This target is a DUF2188 domain-containing protein from unclassified Sphingomonas, and the shown sequence may be only one domain of it. The binder is an antibody Fv, with a heavy chain (HC) and a light chain (LC). Both the structures and the binding outcomes here were computed, not measured: each verdict is a prediction that rests on a modelled interface.

Target: MGQALYYVVSDDGRWKVRHSGADYPYLTRPMALSAAIDAAHSSGSRGHEAEVLVQDEGGAWHTEWAYGRDPYPPED

Starting design: VH: QVQLVESGGGLVKPGGSLRLSCAASGFTFSDHMMSWVRQAPGKGLEWVGRINSKARGYTTDYAAPVKGRFTFSRDDSKNTLYLQMSSLKTEDTALYYCTTVQYDDDSGAVWLDYWGQGTLVTVSS VL: DIQMTQSPSSLSASVGDRVTITCRASQSISKFANWYQQKPGKAPKFLIYAASRLQGGVPSRFRGSGSGTDFTLTISSLQPEDFATYYCQQEFRIPSTFGQGTKVEIK

Folding the sequences together gives this model.
């Protein structure tokens, strides 16, 4: 089973979920994050090592949600 | 008080062009994302697209049926939103509303807050 | 694109009735469903964002709920001014989409 990585990216006044070279646009960060977690949960349910990654202000990537580590749906 | 007043609607033949305007007042227009929504007579609401504020680079998004035929623009110095329509089809017949787009930082939710009364576009042979 | 399917397409009700309108998204939209009210000859009026959050000034008899794909608008005690068409909308994925509408008519 491979990894399924979902990146939440900010680009020119929009947010995107990037996965497998494809970008899916969203208006707000919470929307993009929710979408990425939904997709990662679906991939994890099919046996992939699924994670959602976000950038901090310094540009470093951090795992924000991981299948098997974090609850679904995420806590408020 | 927030007001949005659309104008420029009318009768046009298929293949024709038309430019709609939306004059805004009562709020800081340049800070707001704006949207167009249409409603064919006796039918439901259909999202046409949106245009971001200056702070978000004036980026645009369009619904598939209008992409490539409709162009949004805005003039923040005149508090006016524009919709340039070309290659019009009978399916484009509708009342066209402009709307403000609002969002809540806490939830991240986005909605269509204030609406104009619409301007009618009729595309008929 | 995400399709939003409202149910029922119309209903007849009396003042004081509890009215329930449902909206189903073709894929998850998280909590990002909005509701609008439209009276004949008028522009739509915004009611609810994020599935359940009422705009200020919207009467408390209006209640929204749901997450994922299934959403509900409930009017707990229908008033004469509530006879209108109601639309759900997703503002989660681009392009945004509306449901087909639910017309609430006086019985």
């Amino acid at each position: 089973m491979g990894q399924a990585l979902y990146y939440v990216v900010s680009d020119d006044g929009r947010w995107k979920v990037r996965h497998s070279g494809a970008d899916y646009p969203y208006l707000t960060r919470p929307m993009a994050l929710s979408a990425a977690i939904d997709a990662a949960h679906s991939s994890g349910s099919r046996g992939h090592e699924a994670e959602v990654l976000v950038q901090d202000e310094g540009g470093a990537w951090h795992t924000e949600w991981a299948y098997g580590r974090d609850p679904y749906p995420p806590e408020d | 008080q927030v007001q949005l007043v659309e104008s420029g609607g009318g009768l046009v033949k298929p293949g024709g062009s038309l430019r709609l305007s939306c004059a805004a007042s009562g709020f800081t227009f340049s800070d707001h994302m704006m949207s167009w929504v249409r409603q064919a007579p006796g039918k439901g609401l259909e999202w046409v697209g949106r245009i971001n504020s200056k702070a978000r680079g004036y980026t645009t998004d369009y619904a598939a049926p209008v992409k490539g035929r409709f162009t949004f623009s805005r003039d923040d110095s005149k508090n006016t939103l524009y919709l340039q329509m070309s290659s019009l089809k009978t399916e484009d017949t509708a009342l066209y509303y402009c709307t403000t787009v609002q969002y809540d930082d806490d939830s991240g939710a986005v909605w269509l807050d204030y609406w104009g009364q619409g301007t009618l576009v009729t595309v008929s042979s | 694109d995400i399709q939003m399917t409202q149910s029922p397409s119309s209903l007849s009700a009396s003042v004081g009735d509890r009215v329930t309108i449902t909206c189903r998204a073709s894929q998850s939209i998280s909590k990002f469903a909005n509701w609008y009210q439209q009276k004949p000859g008028k522009a739509p009026k915004f009611l609810i964002y994020a599935a359940s959050r009422l705009q200020g000034g919207v009467p408390s008899r209006f209640r929204g709920s749901g997450s994922g794909t299934d959403f509900t608008l409930t009017i707990s005690s229908l008033q004469p001014e509530d006879f209108a068409t109601y639309y759900c909308q997703q503002e989660f994925r681009i392009p945004s989409t509306f449901g087909q509408g639910t017309k609430v008519e006086i019985k």

Residues are numbered sequentially along each chain. In the starting model, both chains met a compact patch of the target. HC Arg50 and Val110 packed against target Leu27, and Val110 also reached target Met31. HC Asp61 formed a salt bridge with target Arg14, while the backbones of HC Thr60 and Gly108 hydrogen-bonded to target Arg14 and Thr28. On the light chain, Phe32 and Phe92 covered target Met31, Arg93 engaged target Tyr26, and Ser28 hydrogen-bonded to target Asp38.

### Variant 1: HC p.Gly108Asp and p.Val110Gly

Both replacements fell in CDR-H3. Gly108 gave a backbone hydrogen bond to target Thr28, and Val110 packed on target Leu27 and Met31. The pair was predicted to yield a binder that gripped the target far less firmly than the best design so far, so the starting design stayed in place. Neither new side chain could be placed reliably. Glycine has no side chain to fill valine's greasy contact, a likely part of the loss, but the two effects cannot be separated.

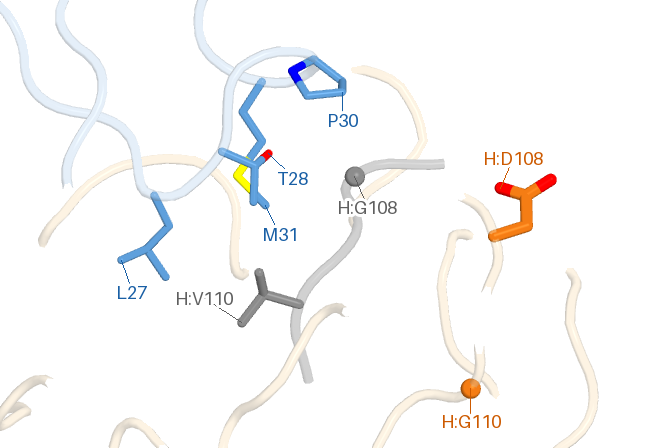
HC p.Gly108Asp and p.Val110Gly laid onto the earlier design's pose, with old side chains gray, new ones orange and target Leu27, Thr28, Pro30 and Met31 blue. Each close-up shows one of several predicted models, with close polar atoms joined by dashes; the text goes by what most predictions agree on, which may be fewer bonds.

### Variant 2: LC p.Phe92Tyr

Phe92, in CDR-L3, packed on target Tyr26, Met31 and Ala35. Once tyrosine took its place, the predicted interaction weakened greatly, and the replacement was dropped. The model gave no dependable position for Tyr92. Tyrosine keeps the aromatic ring but adds a polar hydroxyl, which may sit poorly in a mostly greasy contact.

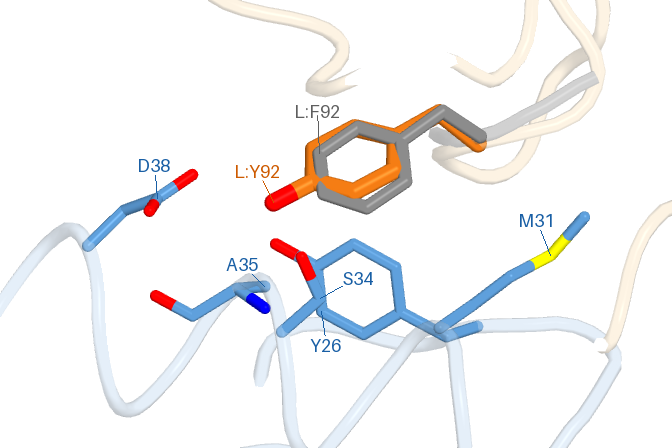
LC p.Phe92Tyr beside target Tyr26, Met31, Ser34, Ala35 and Asp38.

### Variant 3: HC p.Arg56Asn and LC p.Arg93Ile

HC Arg56, in CDR-H2, packed on target Gly13. LC Arg93, in CDR-L3, both packed on and hydrogen-bonded to target Tyr26. Judged against the best design so far, the predicted effect on binding was a large reduction, and neither replacement was kept. Both new side chains were left without a trustworthy placement. Isoleucine cannot make a side-chain hydrogen bond, which may have cost something at Tyr26, but the pair leaves each share unknown.

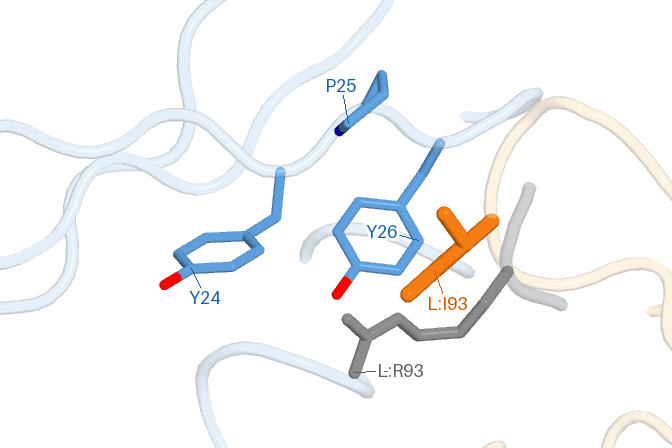
LC p.Arg93Ile beside target Tyr24, Pro25 and Tyr26.

### Variant 4: HC p.Val110Ala

Here Val110 changed alone, giving up its packing on target Leu27 and Met31 for a smaller side chain. The resulting binder was predicted to hold the target much less firmly than the best design so far, which remained the starting design. Ala110 had no reliable modelled contacts. Alanine is still nonpolar, so the likely problem is lost size.

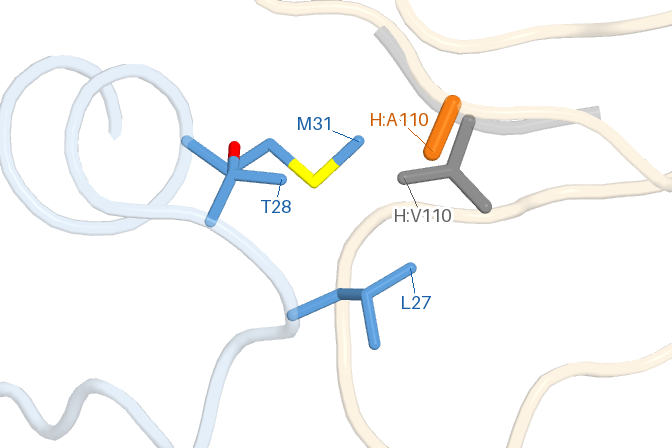
HC p.Val110Ala beside target Leu27, Thr28 and Met31.

### Variant 5: HC p.Val110Tyr

The same valine, packed on target Leu27 and Met31, now gave way to a large aromatic residue. With tyrosine in place, the modelled interaction weakened severely, and the change was not carried forward. Tyr110's position stayed uncertain. Its bulk may simply exceed the space that valine filled.

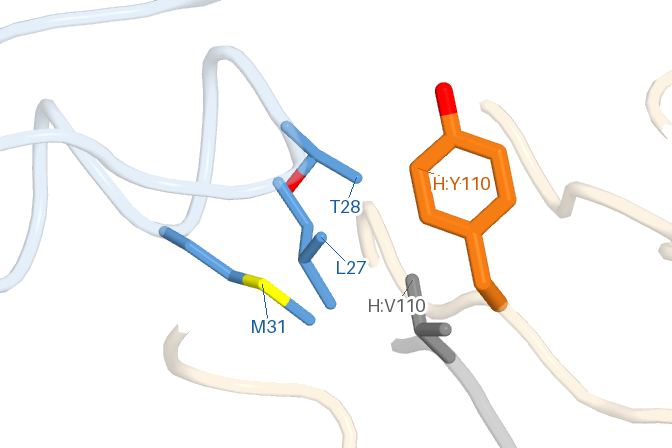
HC p.Val110Tyr beside target Leu27, Thr28 and Met31.

### Variant 6: LC p.Ile94Leu

Ile94, in CDR-L3, only grazed target Pro25. The predicted effect of this replacement on binding, against the best design so far, was a large reduction, so isoleucine stayed. Leu94 could not be placed with confidence. The two residues are equally greasy and alike in size, and the contacts do not explain so large a loss.

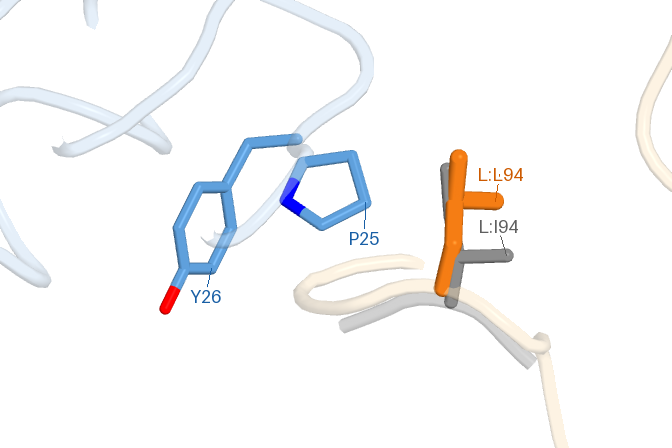
LC p.Ile94Leu beside target Pro25 and Tyr26.

### Variant 7: LC p.Ser28Asp

Ser28, in CDR-L1, hydrogen-bonded to target Asp38. The aspartate version was expected to grip the target far less firmly than the best design so far, and it was set aside. No firm position emerged for Asp28. Two negative charges facing each other would tend to repel, a plausible cause.

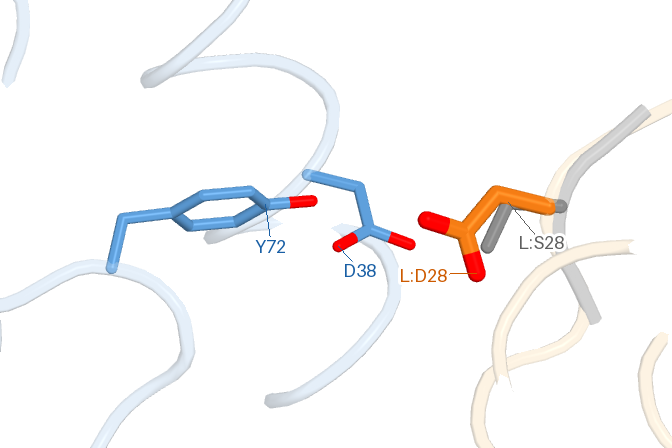
LC p.Ser28Asp laid onto the earlier design's pose, beside target Asp38 and Tyr72.

### Variant 8: HC p.Val110Asn

Val110, still packed on target Leu27 and Met31, was exchanged for a polar residue. Once asparagine was introduced, the predicted interaction weakened greatly, leaving the starting design as the best. The model did not settle Asn110. A polar amide is probably a poor partner for two greasy side chains.

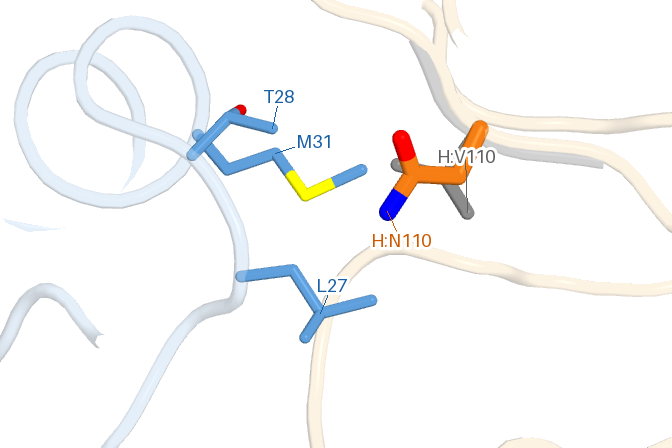
HC p.Val110Asn laid onto the earlier design's pose, beside target Leu27, Thr28 and Met31.

### Variant 9: LC p.Ser28Gly

This replacement removed the side chain that linked Ser28 to target Asp38. Its predicted effect on binding, relative to the best design so far, was a clear reduction, and serine was retained. Gly28's contacts could not be read with confidence. Losing the hydroxyl, and with it the hydrogen bond, is the likely reason.

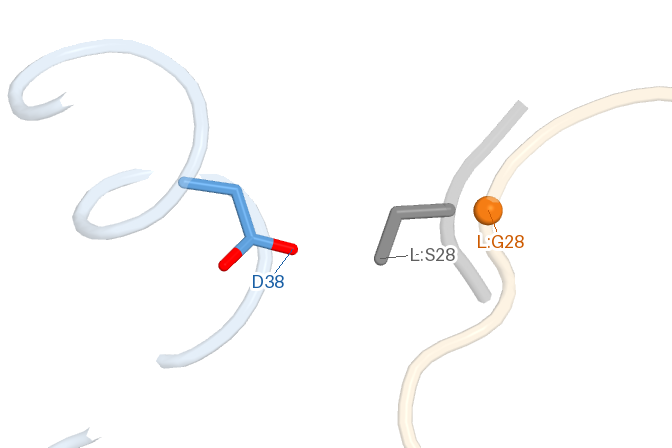
LC p.Ser28Gly beside target Asp38.

### Variant 10: HC p.Arg56Phe

Arg56, packed on target Gly13, was replaced alone by an aromatic residue. The modelled binder gripped the target less firmly than the best design so far, so arginine stayed. Phe56 had no dependable placement. Phenylalanine is large but lacks arginine's charge and hydrogen-bonding ability, which may matter here.

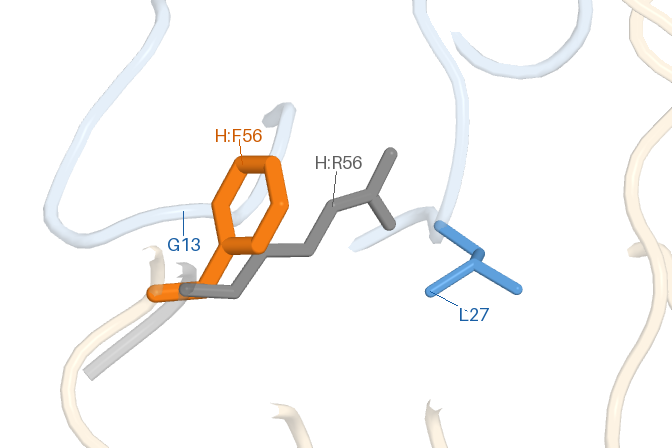
HC p.Arg56Phe beside target Gly13 and Leu27.

### Variant 11: HC p.Arg56Pro

The same arginine, with the same packing on target Gly13, became a short, rigid proline. After this change the interaction was predicted to weaken, and the replacement was discarded. Pro56 kept no lasting contact with the target. Its side chain is probably too short to replace arginine's reach.

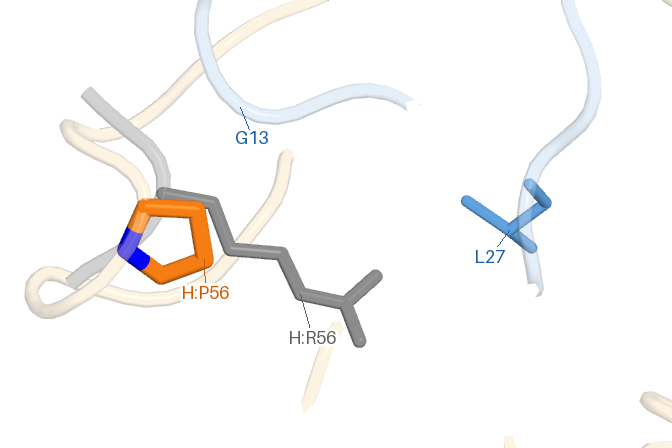
HC p.Arg56Pro beside target Gly13 and Leu27.

### Variant 12: HC p.Thr59Ile and p.Tyr103Ile

Thr59, in CDR-H2, lightly touched target Asp12 and Arg14. Tyr103, in CDR-H3, had no steady target contact. Against the best design so far, the predicted effect on binding was a large improvement, and both replacements were carried forward. Ile59 packed on target Gly13 and Arg14, and Ile103 on target Thr28. Added nonpolar surface plausibly helped, though the pair does not show which change mattered.

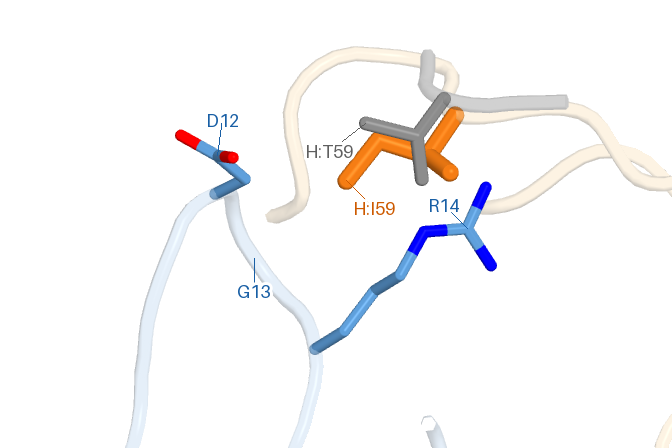
HC p.Thr59Ile beside target Asp12, Gly13 and Arg14.

### Variant 13: HC p.Asn52Asp

Asn52, in CDR-H2, just brushed target Leu27. The aspartate version was predicted to grip the target more firmly than the best design so far, and it became the new best. Asp52 formed a salt bridge with target Arg14, and this attraction between opposite charges is the likely gain. It apparently outweighed the lost Thr60 backbone hydrogen bond and Ile103 packing, as well as HC Arg50 and Arg56 now lying near the like-charged Arg14.

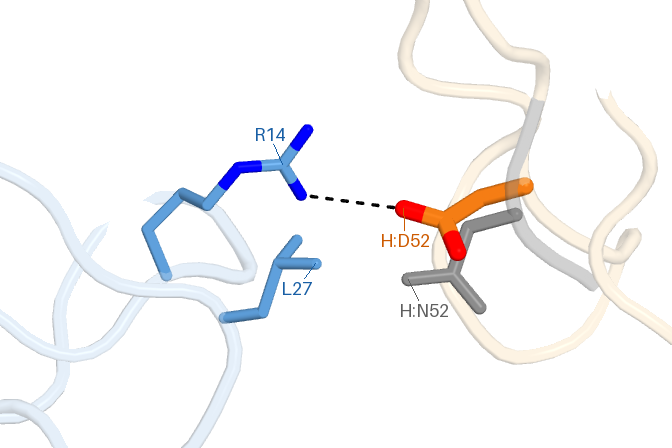
HC p.Asn52Asp beside target Arg14 and Leu27.

### Variant 14: HC p.Ser107Asp and LC p.Phe92Lys

HC Ser107, in CDR-H3, skimmed target Pro30, while LC Phe92 packed on target Tyr26, Met31 and Ala35. With both replacements made, the predicted interaction weakened greatly, and neither was kept. Asp107 still only skimmed Pro30. Lys92 gained a salt bridge with target Asp38 and kept Tyr26 and Ala35, but lost Met31. The new charge pair perhaps did not repay the lost greasy contact, though Asp107 may also have contributed.

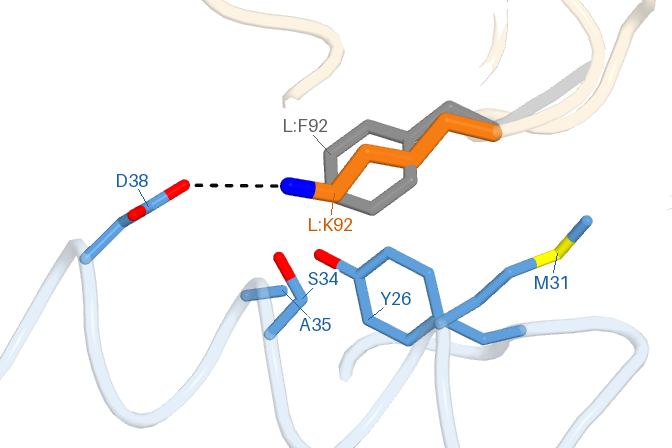
LC p.Phe92Lys beside target Tyr26, Met31, Ser34, Ala35 and Asp38.

### Variant 15: LC p.Pro95His

Pro95, in CDR-L3, had no steady contact with the target. The predicted effect of histidine on binding was an improvement over the best design so far, and it was carried forward. His95 made no steady contact either. Instead, neighbouring Ile94 now packed on target Arg14, Tyr26 and Leu27, so the benefit was probably indirect.

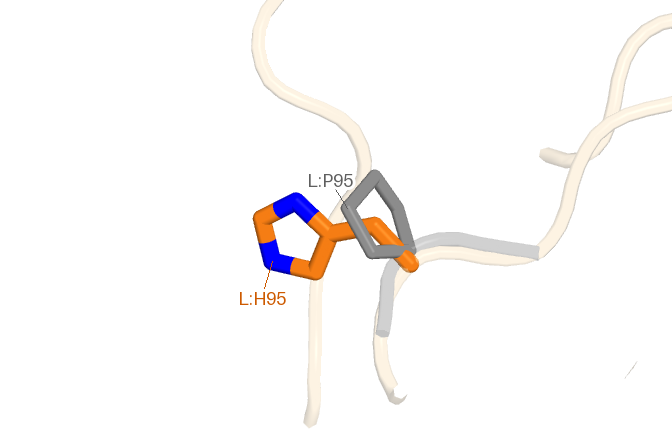
LC p.Pro95His, with no target residue close enough to be drawn.

### Variant 16: LC p.Phe32Leu

Phe32, in CDR-L1, packed on target Met31. The leucine version was predicted to hold the target less firmly than the best design so far, so phenylalanine stayed. Leu32 still packed on Met31, so the listed contacts do not account for the loss; the missing aromatic ring is one possible cause.

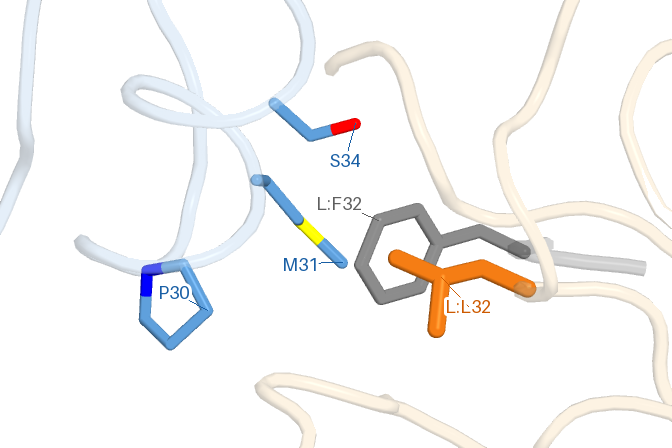
LC p.Phe32Leu beside target Pro30, Met31 and Ser34.

### The final design

The overall best was the design reached with LC p.Pro95His, which also carried HC p.Asn52Asp, p.Thr59Ile and p.Tyr103Ile. It was predicted to bind far better than the starting design.

Final design: VH: QVQLVESGGGLVKPGGSLRLSCAASGFTFSDHMMSWVRQAPGKGLEWVGRIDSKARGYITDYAAPVKGRFTFSRDDSKNTLYLQMSSLKTEDTALYYCTTVQIDDDSGAVWLDYWGQGTLVTVSS VL: DIQMTQSPSSLSASVGDRVTITCRASQSISKFANWYQQKPGKAPKFLIYAASRLQGGVPSRFRGSGSGTDFTLTISSLQPEDFATYYCQQEFRIHSTFGQGTKVEIK

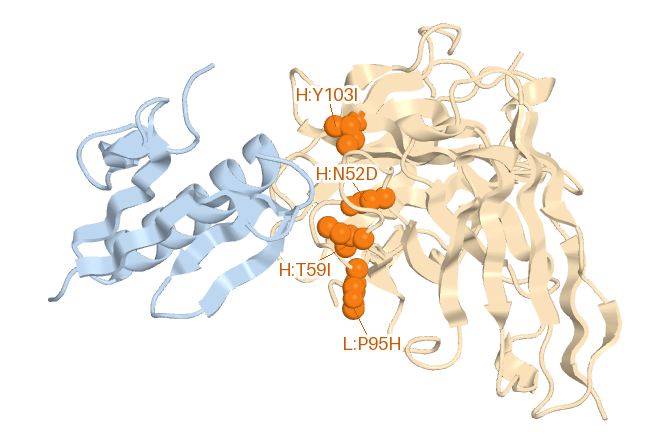
The whole final complex, with the target pale blue, the binder pale orange and the side chains that differ from the start shown as orange spheres.

### What this target wants from a binder

The predictions favor a snug, greasy centre with charge and polarity placed around it. At HC 110, valine suits target Leu27 and Met31: alanine, tyrosine and asparagine each did much worse alone. LC Phe92 covers the same region, and even tyrosine was costly there; lysine also fared badly, though alongside another change. LC Phe32 was favored over leucine.

Around target Arg14, the predictions favor acidic side chains. HC Asp52 brought a clear gain, and HC Asp61, never varied, makes a second salt bridge. Isoleucine at HC 59 adds packing there, but its benefit was not separated from that of Ile103. HC 56 appears to need arginine, despite its closeness to Arg14: phenylalanine and proline both weakened predicted binding, and in the final model its side chain hydrogen-bonds to the backbone of target Leu27.

Facing target Asp38, LC 28 favors a small hydroxyl side chain, and a negative charge is best avoided. LC Ile94 should stay, since even leucine was costly, and histidine beside it at 95 seems to help without touching the target. The parts played by HC Gly108 and LC Arg93 remain open, because each was changed only together with another residue.